The target is the 50S ribosomal protein L7ae from Eubacteriales.

Target sequence: MKVKLINDKFLSLLGLCQKAGKMISGSMQCESAVRSGKVHLLIISEEASEATIDEFTHLCTNRNIPLIITGDKDELGSAIGKHSRTLLAVSDPVFKKLLLKKYQEIQHGGDR

Starting antibody Fv, numbered sequentially along each chain: VH: EVQLVESGGGLVQPGGSLRLSCAASGFTISRNPMSWVRQAPGKGLEWVATIFPVENLIYYLDSVKGRFTISRDSSKNTLYLQMNSLRAEDTAVYYCAPNLTGGLLYWGQGTLVTVSS VL: DIQMTQSPSSLSASVGDRVTITCKASQNINDDFAWYQQKPGKAPKTLIYLANLLFTGVPSRFSGSGSGTDFTLTISSLQPEDFATYFCLQSYPPPATFGQGTKVEIK

In silico complex, binder last:
Amino acid sequence: MKVKLINDKFLSLLGLCQKAGKMISGSMQCESAVRSGKVHLLIISEEASEATIDEFTHLCTNRNIPLIITGDKDELGSAIGKHSRTLLAVSDPVFKKLLLKKYQEIQHGGDR
Amino acid sequence: EVQLVESGGGLVQPGGSLRLSCAASGFTISRNPMSWVRQAPGKGLEWVATIFPVENLIYYLDSVKGRFTISRDSSKNTLYLQMNSLRAEDTAVYYCAPNLTGGLLYWGQGTLVTVSS
Amino acid sequence: DIQMTQSPSSLSASVGDRVTITCKASQNINDDFAWYQQKPGKAPKTLIYLANLLFTGVPSRFSGSGSGTDFTLTISSLQPEDFATYFCLQSYPPPATFGQGTKVEIK
Repeated sequence: MKVKLINDKFLSLLGLCQKAGKMISGSMQCESAVRSGKVHLLIISEEASEATIDEFTHLCTNRNIPLIITGDKDELGSAIGKHSRTLLAVSDPVFKKLLLKKYQEIQHGGDR
Repeated sequence: EVQLVESGGGLVQPGGSLRLSCAASGFTISRNPMSWVRQAPGKGLEWVATIFPVENLIYYLDSVKGRFTISRDSSKNTLYLQMNSLRAEDTAVYYCAPNLTGGLLYWGQGTLVTVSS
Repeated sequence: DIQMTQSPSSLSASVGDRVTITCKASQNINDDFAWYQQKPGKAPKTLIYLANLLFTGVPSRFSGSGSGTDFTLTISSLQPEDFATYFCLQSYPPPATFGQGTKVEIK
């Protein structure tokens, strides 16, 4: 069974978001940013523990912050020029929309 | 491509039970929020239930709470709605849809549930 | 719960007209908003998602605008196939809430 990978265009957008200073990563930093109202979209790795998925899903839902579960930790980390990452928090509404648009295109059109 | 096929509808008497199924392909239901939405004949769309990709994070329409149970089987990539203690007002076409951020983007054809004596 | 107030409830227009339908949310819902078209006996079809993004295969005469609480669907030049009922949706957070619909009749 073939495991689907994140589209290269989605990963490139993550990199651009990081370069623009609109990406937060790290468990403590993401939690703090969510609680302080800075986050517009949370991205959780498919490899995250059930405990992590549970914690951040509740945290985001209570604050009306959308979230997606996608990508492995190495893909997410490499996209922003870092080691593996479980959580990426987008702090900009324009990047939120661009990333969600590309995410929906992957779901609709398959691999790219 | 994303496909959703609802099934399990039919005619049932008040107080009866039905289990609806939604077979999904083209995406993984265990990692996406999933919803049931219904439409009574000649009426608008009404959200029924949502299940999140976490244990026990489930939301129900107040009028179905305690009677309906949303669930999924990840190995079959299938969403379920167990409907118990059915009432005439539950008569509707039932749709399943993933909550893929920003909307319910993909819809199946629906399955008709008729609750009548 | 969030309430979506959709207006008008119905309208009649001629082919070629510009048609505008609005929805107002009872609280800020950012861009977590969508528009649907439904023809009699058919499942809804997605037109617009994330408030202003055109869904795949939807003609460019459809457009969405707004954010926060006030949202607008525009059909720039009404066509005969656009006879339908249109619904808005507040899609996040749960519970999701639909507008009551707008029936568009072509004269």

Every structure and binding outcome described here comes from computational prediction, not from measurement.

The first mutant is heavy-chain R31N+T101A, and predicted binding stays put. In CDR-H1, R31 rests against the target's I69, whereas the shorter asparagine only grazes I69 and E46. In CDR-H3, T101 brushes the target's L67 and L100, while alanine settles against Q104, which also gains hydrogen bonds from heavy-chain Y106 and light-chain Y49. The loss and gains may cancel, and the starting sequence remains the working design.

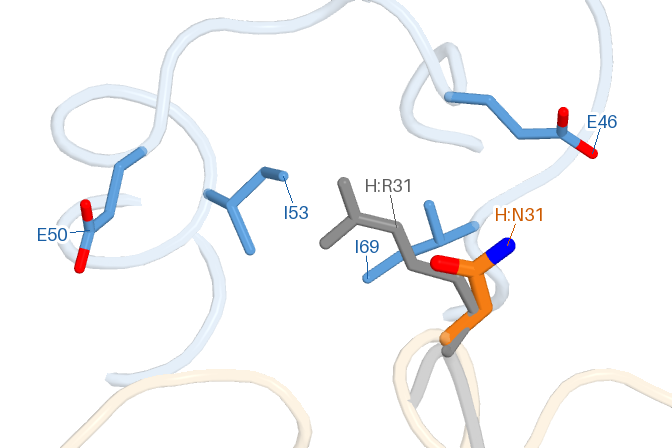
Heavy-chain R31N near the target's E46 and I69, with the old side chain in gray, the new one in orange and target residues in blue. Each close-up shows one of several predicted models, with close polar atoms joined by dashes; the text goes by what most predictions agree on, which may be fewer bonds.

Heavy-chain L100N+T101E renders the binder far less potent at binding the target in the prediction. Both CDR-H3 residues originally touch the target only lightly. N100 now hydrogen-bonds to the backbone of the target's L67, and E101 lies against Y103, so the contacts alone do not explain the drop. One possibility is that polar groups, especially a charged glutamate, are costly to strip of water beside this partly hydrophobic surface. The mutant is discarded.

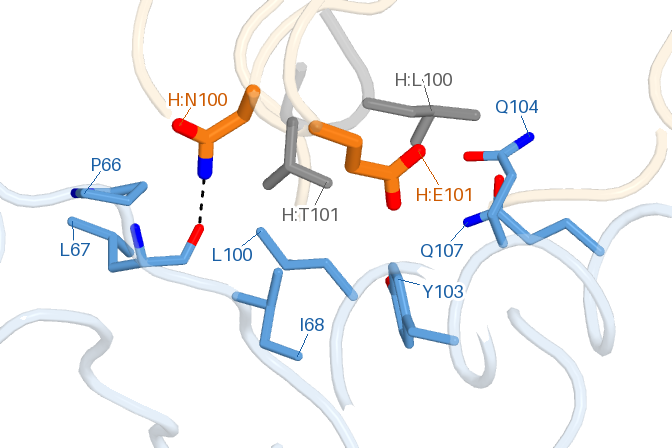
Heavy-chain L100N+T101E with the target's L67, L100, Y103 and Q104.

Next to the working design, heavy-chain Y106N + light-chain T56N is predicted to bind about equally well. Asparagine at 106 keeps a hydrogen bond and close contact with the target's H108, though it loses the tyrosine's bond to that residue's backbone. Light-chain position 56, in CDR-L2, lets go of H108, while heavy-chain L105 moves against it. The histidine stays engaged, which may explain the tolerance. Neither mutation is kept.

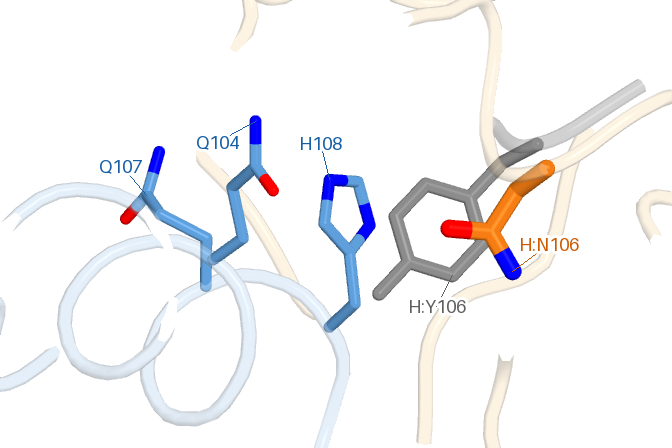
Heavy-chain Y106N beside the target's Q104, Q107 and H108.

With light-chain L50Y, predicted binding goes down. Like leucine, tyrosine at this CDR-L2 position makes a backbone hydrogen bond to the target's K97 and touches L100, but the binder shifts on the target. Heavy-chain P53 slides from I69 to T57, and heavy-chain Y106 loses a hydrogen bond to H108. New bonds to the target's N64 and K101 apparently do not compensate. The ring may be too bulky for the original fit, so leucine stays.

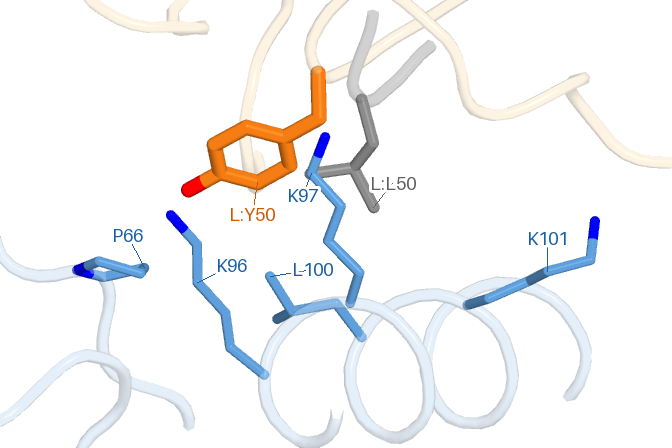
Light-chain L50Y among the target's K96, K97, L100 and K101.

Heavy-chain Y59D + light-chain P94N is predicted to make the binder less potent. Y59, in CDR-H2, loses its slight contact with the target's T61, and position 94, in CDR-L3, has no lasting target contact as either residue. Nearby, light-chain Y92 loses its packing and backbone hydrogen bond with the target's I65. The mutated residues' own contacts explain little, but removing a ring and a rigid proline may loosen the loops. The pair is rejected.

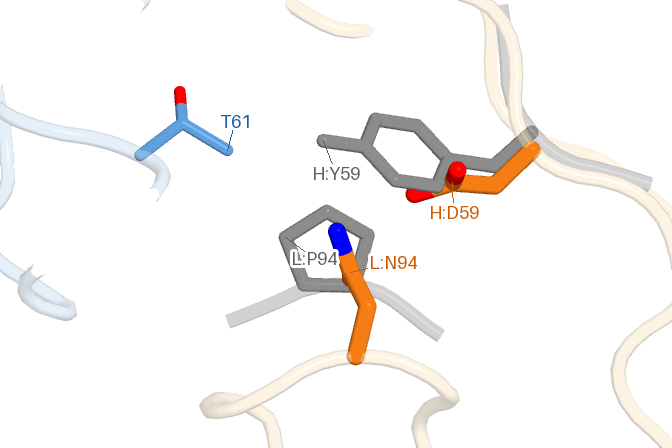
Heavy-chain Y59D and light-chain P94N near the target's T61.

Compared with the working design, light-chain D31E binds about equally well in the model. Both acidic residues lie against the target's K97 from CDR-L1 and form a salt bridge with it, and a flexible lysine can plausibly accommodate either length. A new hydrogen bond from heavy-chain N32 to the target's Y103 brings no clear benefit. Aspartate is retained.

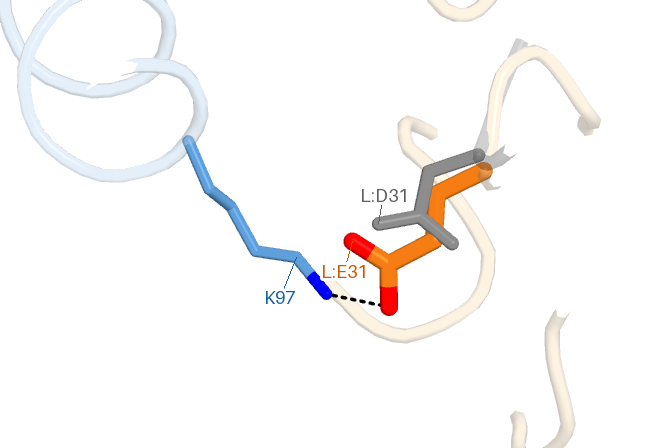
Light-chain D31E beside the target's K97.

For heavy-chain V54T+N56S, predicted binding goes up. In CDR-H2, V54 sits against the target's I53, D54 and T57. Threonine is similar in shape and still touches D54 and T57, but its hydroxyl adds a hydrogen bond to D54. N56 has no stable contact, whereas serine hydrogen-bonds to both D54 and H58. Heavy-chain F52 also comes to rest on T57. Small hydroxyl side chains seem to suit this polar helix face, although the two mutations' shares cannot be separated. This mutant becomes the working design.

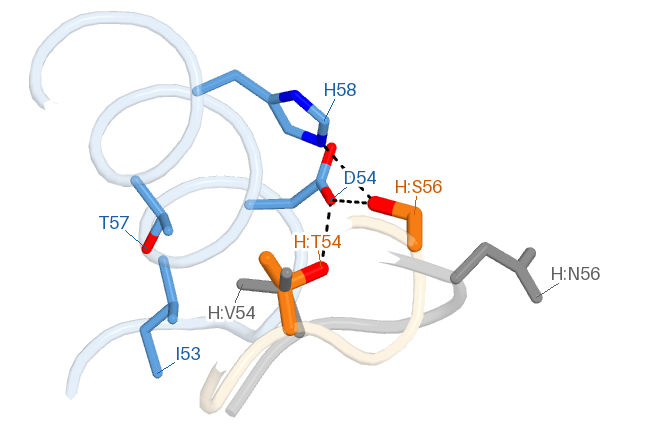
Heavy-chain V54T+N56S facing the target's I53, D54, T57 and H58.

Heavy-chain R31F + light-chain L53D leaves the binder neither more nor less potent in the prediction. In the working design, R31 touches the target's I69 and forms a salt bridge with E50. Phenylalanine gives up that bridge and lies against E46 and I69. In CDR-L2, aspartate replaces leucine's packing against the target's K97 and K101 with contact and a salt bridge to K101, while light-chain D31 loses its bridge to K97. These look like even trades, and neither is adopted.

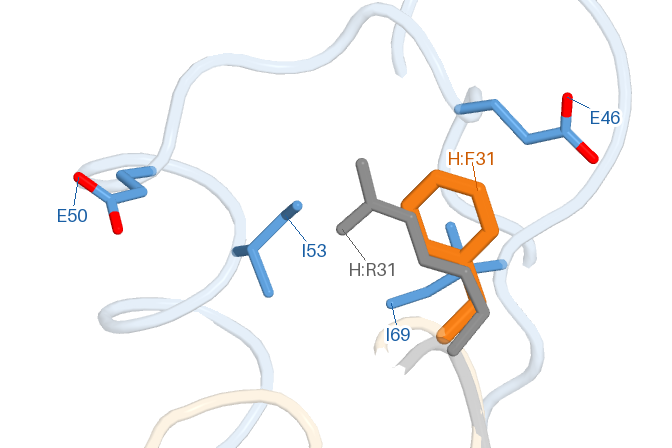
Heavy-chain R31F with the target's E46, E50 and I69.

Next to the working design, light-chain F55V is expected to bind about as well. The CDR-L2 phenylalanine only skims the target's Q104, and valine makes no lasting contact, so there seems to be little to lose. The working design is unchanged.

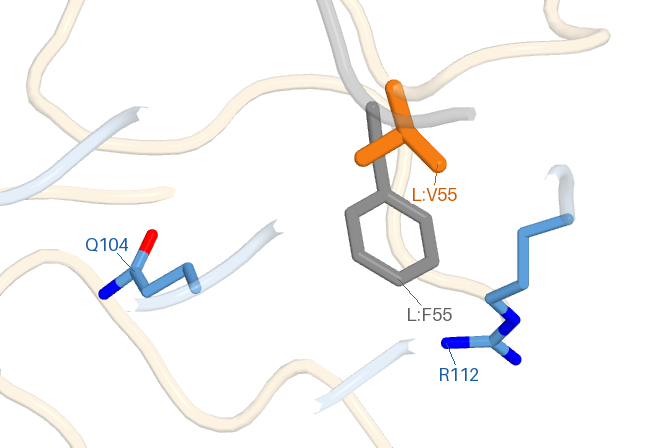
Light-chain F55V near the target's Q104 and R112.

With light-chain Y92I, predicted binding holds steady. The CDR-L3 tyrosine spreads over the target's T61, N64, I65 and P66 and hydrogen-bonds to the I65 backbone. Isoleucine keeps only the packing against N64 and P66, which suggests that the hydrogen bond adds little. With no gain from the swap, tyrosine stays.

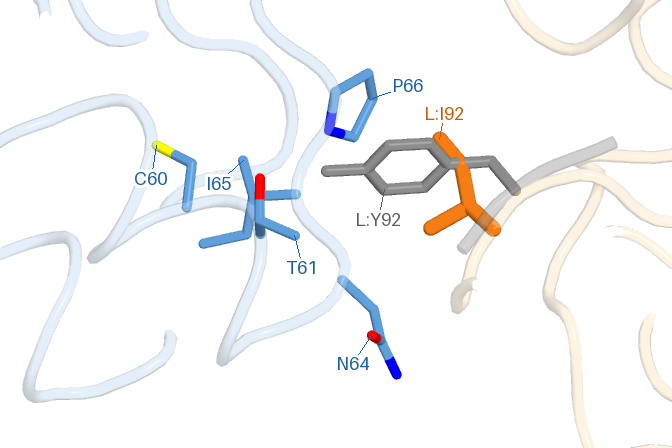
Light-chain Y92I against the target's T61, N64, I65 and P66.

Heavy-chain L57S makes the binder neither stronger nor weaker in the model. The CDR-H2 leucine leans on the target's H58 and T61, while serine only brushes the helix. Heavy-chain T54 shifts from T57 to I53, and heavy-chain S56 loses its hydrogen bond to H58. These particular contacts appear dispensable, but the mutation is not carried forward.

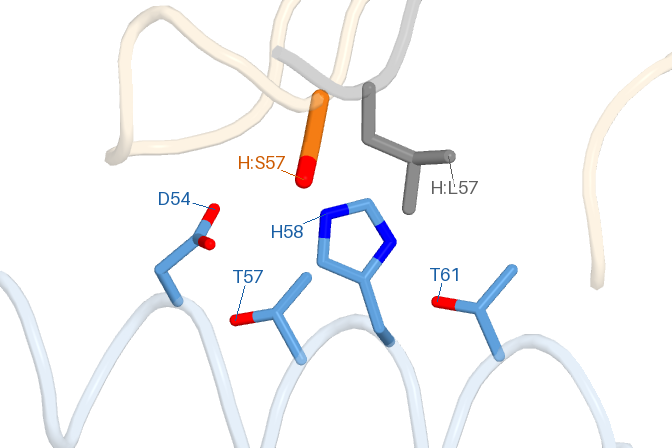
Heavy-chain L57S near the target's D54, T57, H58 and T61.

Against the working design, heavy-chain P53Q is predicted to bind better. The CDR-H2 proline touches only the target's I69. Glutamine keeps that contact, extends along L67 and hydrogen-bonds to the L67 backbone. An exposed strand backbone offers fixed hydrogen-bonding partners, and glutamine probably has the reach to use one while covering the hydrophobic side chains alongside. As the only change, P53Q earns the credit, and it joins the working design.

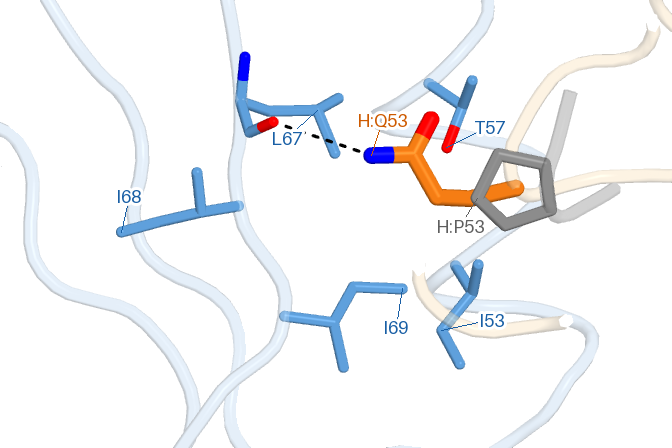
Heavy-chain P53Q beside the target's L67, I68 and I69.

For heavy-chain R31Y + light-chain T56Y, predicted binding rises. R31 at this stage touches the target's I69 and holds E46 through a salt bridge and a backbone hydrogen bond. Y31 instead lies across L5, E46 and I69 and hydrogen-bonds to K2. Light-chain T56 touches only the target's H108, whereas Y56 covers Q104, E105 and H108 and bonds to the E105 backbone. Each tyrosine offers a broad ring with a polar tip, a combination missing from the earlier substitutions at these positions. Either or both may drive the gain, and both enter the working design.

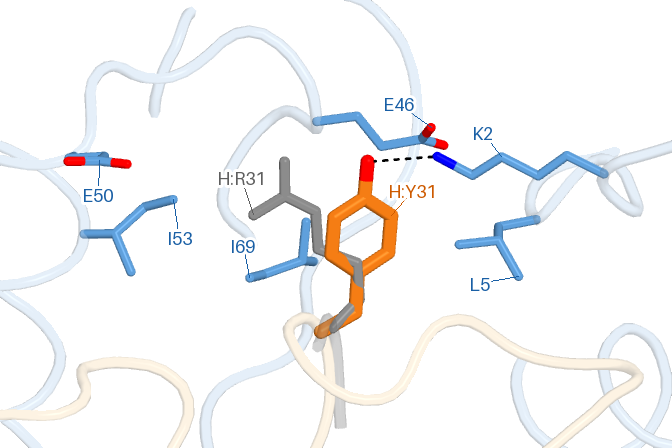
Heavy-chain R31Y with the target's K2, L5, E46 and I69.

Heavy-chain L100R + light-chain P93A leaves predicted potency essentially unchanged. Leucine only grazes the target's Q104 and Q107, while arginine lies against Q107 and hydrogen-bonds to it. In CDR-L3, alanine loosens proline's contact with the target's N64. Elsewhere, the bonds from heavy-chain Y31 to K2 and light-chain Y92 to I65 disappear, perhaps offsetting the new one. The pair is set aside.

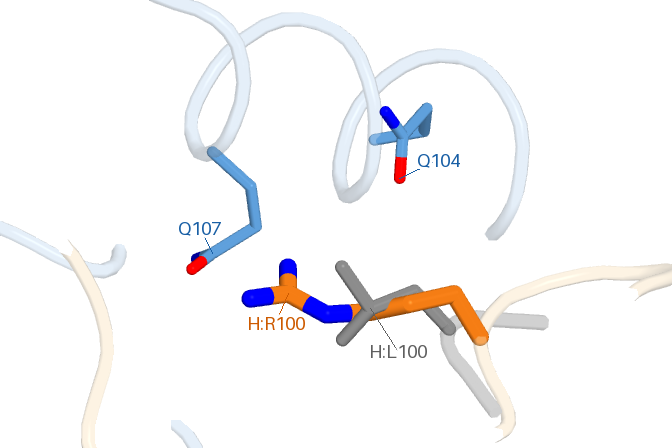
Heavy-chain L100R near the target's Q104 and Q107.

Next to the working design, heavy-chain Y106Q binds about equally well by prediction. Glutamine preserves the packing and hydrogen bond with the target's H108 but drops the bond to Q104. Light-chain Y56 loses part of its hold, while light-chain F55 reaches H108 and light-chain D31 gains a salt bridge to K96. As with asparagine earlier, an amide seems an adequate partner for the histidine. Y106 remains.

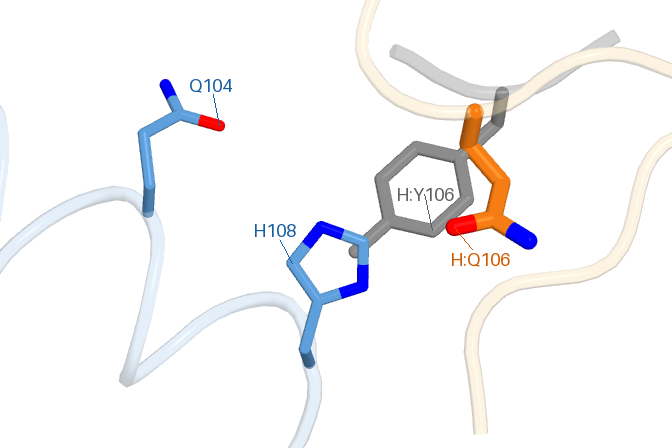
Heavy-chain Y106Q beside the target's Q104 and H108.

With heavy-chain S56D+Y106L, predicted binding falls. Aspartate keeps serine's hydrogen bond to the target's H58 but loses the one to D54, where like charges probably repel. Leucine still touches the target's H108 but cannot hydrogen-bond to it or to Q104. Heavy-chain Y31 and light-chain Y56 also lose hydrogen bonds. Either mutation could be responsible, and both are dropped.

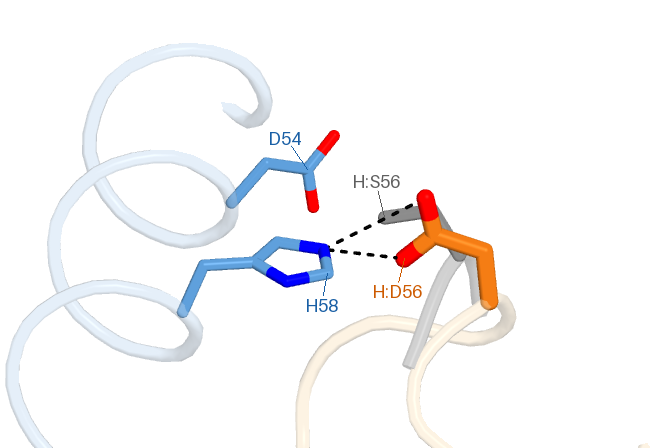
Heavy-chain S56D facing the target's D54 and H58.

Heavy-chain T28Q+S56V renders the binder less potent in the model. Glutamine in CDR-H1 firms up a faint contact with the target's K2. Valine, lacking a hydroxyl, forfeits the bonds to D54 and H58, and packing against the target's L100 and T61 is also reduced. Both mutants that replace S56 break its bond to D54 and fare worse, which points to that bond, though neither tests it alone. The working design stands.

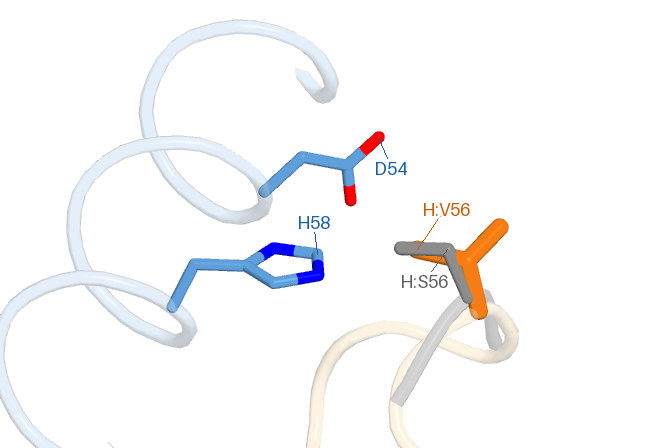
Heavy-chain S56V facing the target's D54 and H58.

Compared with the working design, light-chain Y92Q+P93S is predicted to bind about as well. Glutamine keeps contact with the target's N64 but leaves I65 and P66, and serine replaces proline's packing against N64 with a hydrogen bond. A few distant contacts lapse too, including the bond from heavy-chain Y31 to K2. This target loop again appears to accept varied partners, and the mutant is not kept.

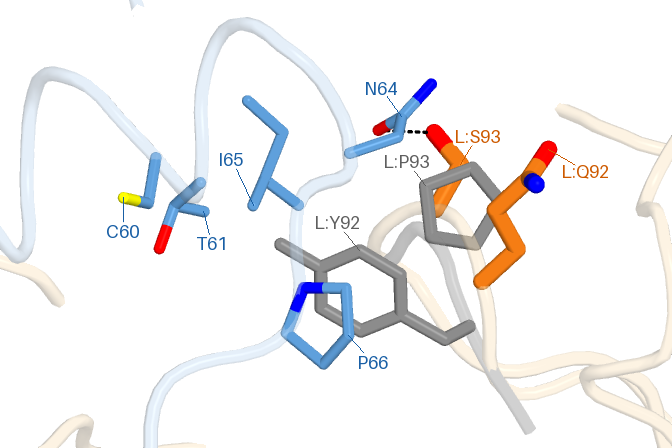
Light-chain Y92Q+P93S with the target's N64, I65 and P66.

The best design overall carries heavy-chain R31Y+P53Q+V54T+N56S and light-chain T56Y. It is predicted to bind far better than the starting antibody, with a confidently modelled interface.

Final sequence: VH: EVQLVESGGGLVQPGGSLRLSCAASGFTISYNPMSWVRQAPGKGLEWVATIFQTESLIYYLDSVKGRFTISRDSSKNTLYLQMNSLRAEDTAVYYCAPNLTGGLLYWGQGTLVTVSS VL: DIQMTQSPSSLSASVGDRVTITCKASQNINDDFAWYQQKPGKAPKTLIYLANLLFYGVPSRFSGSGSGTDFTLTISSLQPEDFATYFCLQSYPPPATFGQGTKVEIK

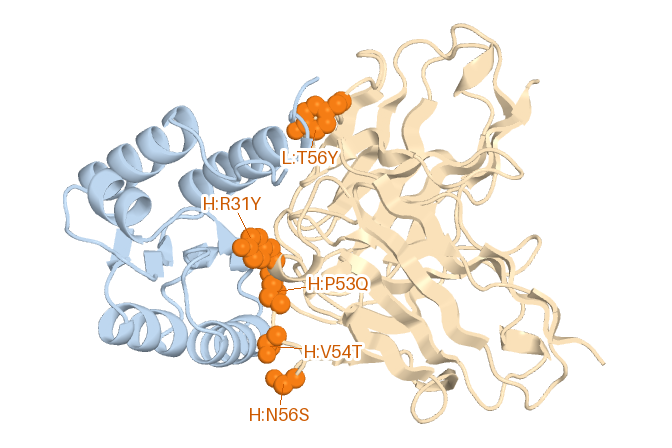
The final complex, with the target in pale blue, the binder in pale orange and side chains that differ from the start as orange spheres.

The predictions favor a binder whose CDR-H2 meets the target's D54 with small hydroxyl side chains, threonine at heavy-chain 54 and serine at 56, and reaches the L67 backbone with glutamine at 53. They also favor the pair of tyrosines at opposite ends of the interface, heavy-chain 31 over the target's L5, E46 and I69 and light-chain 56 along Q104, E105 and H108.

Around these, the favored designs keep a hydrogen-bonding residue at heavy-chain 106 for the target's H108, an acidic residue at light-chain 31 near K97, and leucine at light-chain 50 against L100. Heavy-chain 57 and light-chain 55, 92 and 93 appear permissive. The predictions argue against tyrosine at light-chain 50 and, less certainly because these mutations come in pairs, against acidic or hydrophobic residues at heavy-chain 56 and the joint loss of heavy-chain Y59 and light-chain P94. The combination to avoid most is asparagine and glutamate at heavy-chain 100 and 101, where new contacts accompany far weaker predicted binding.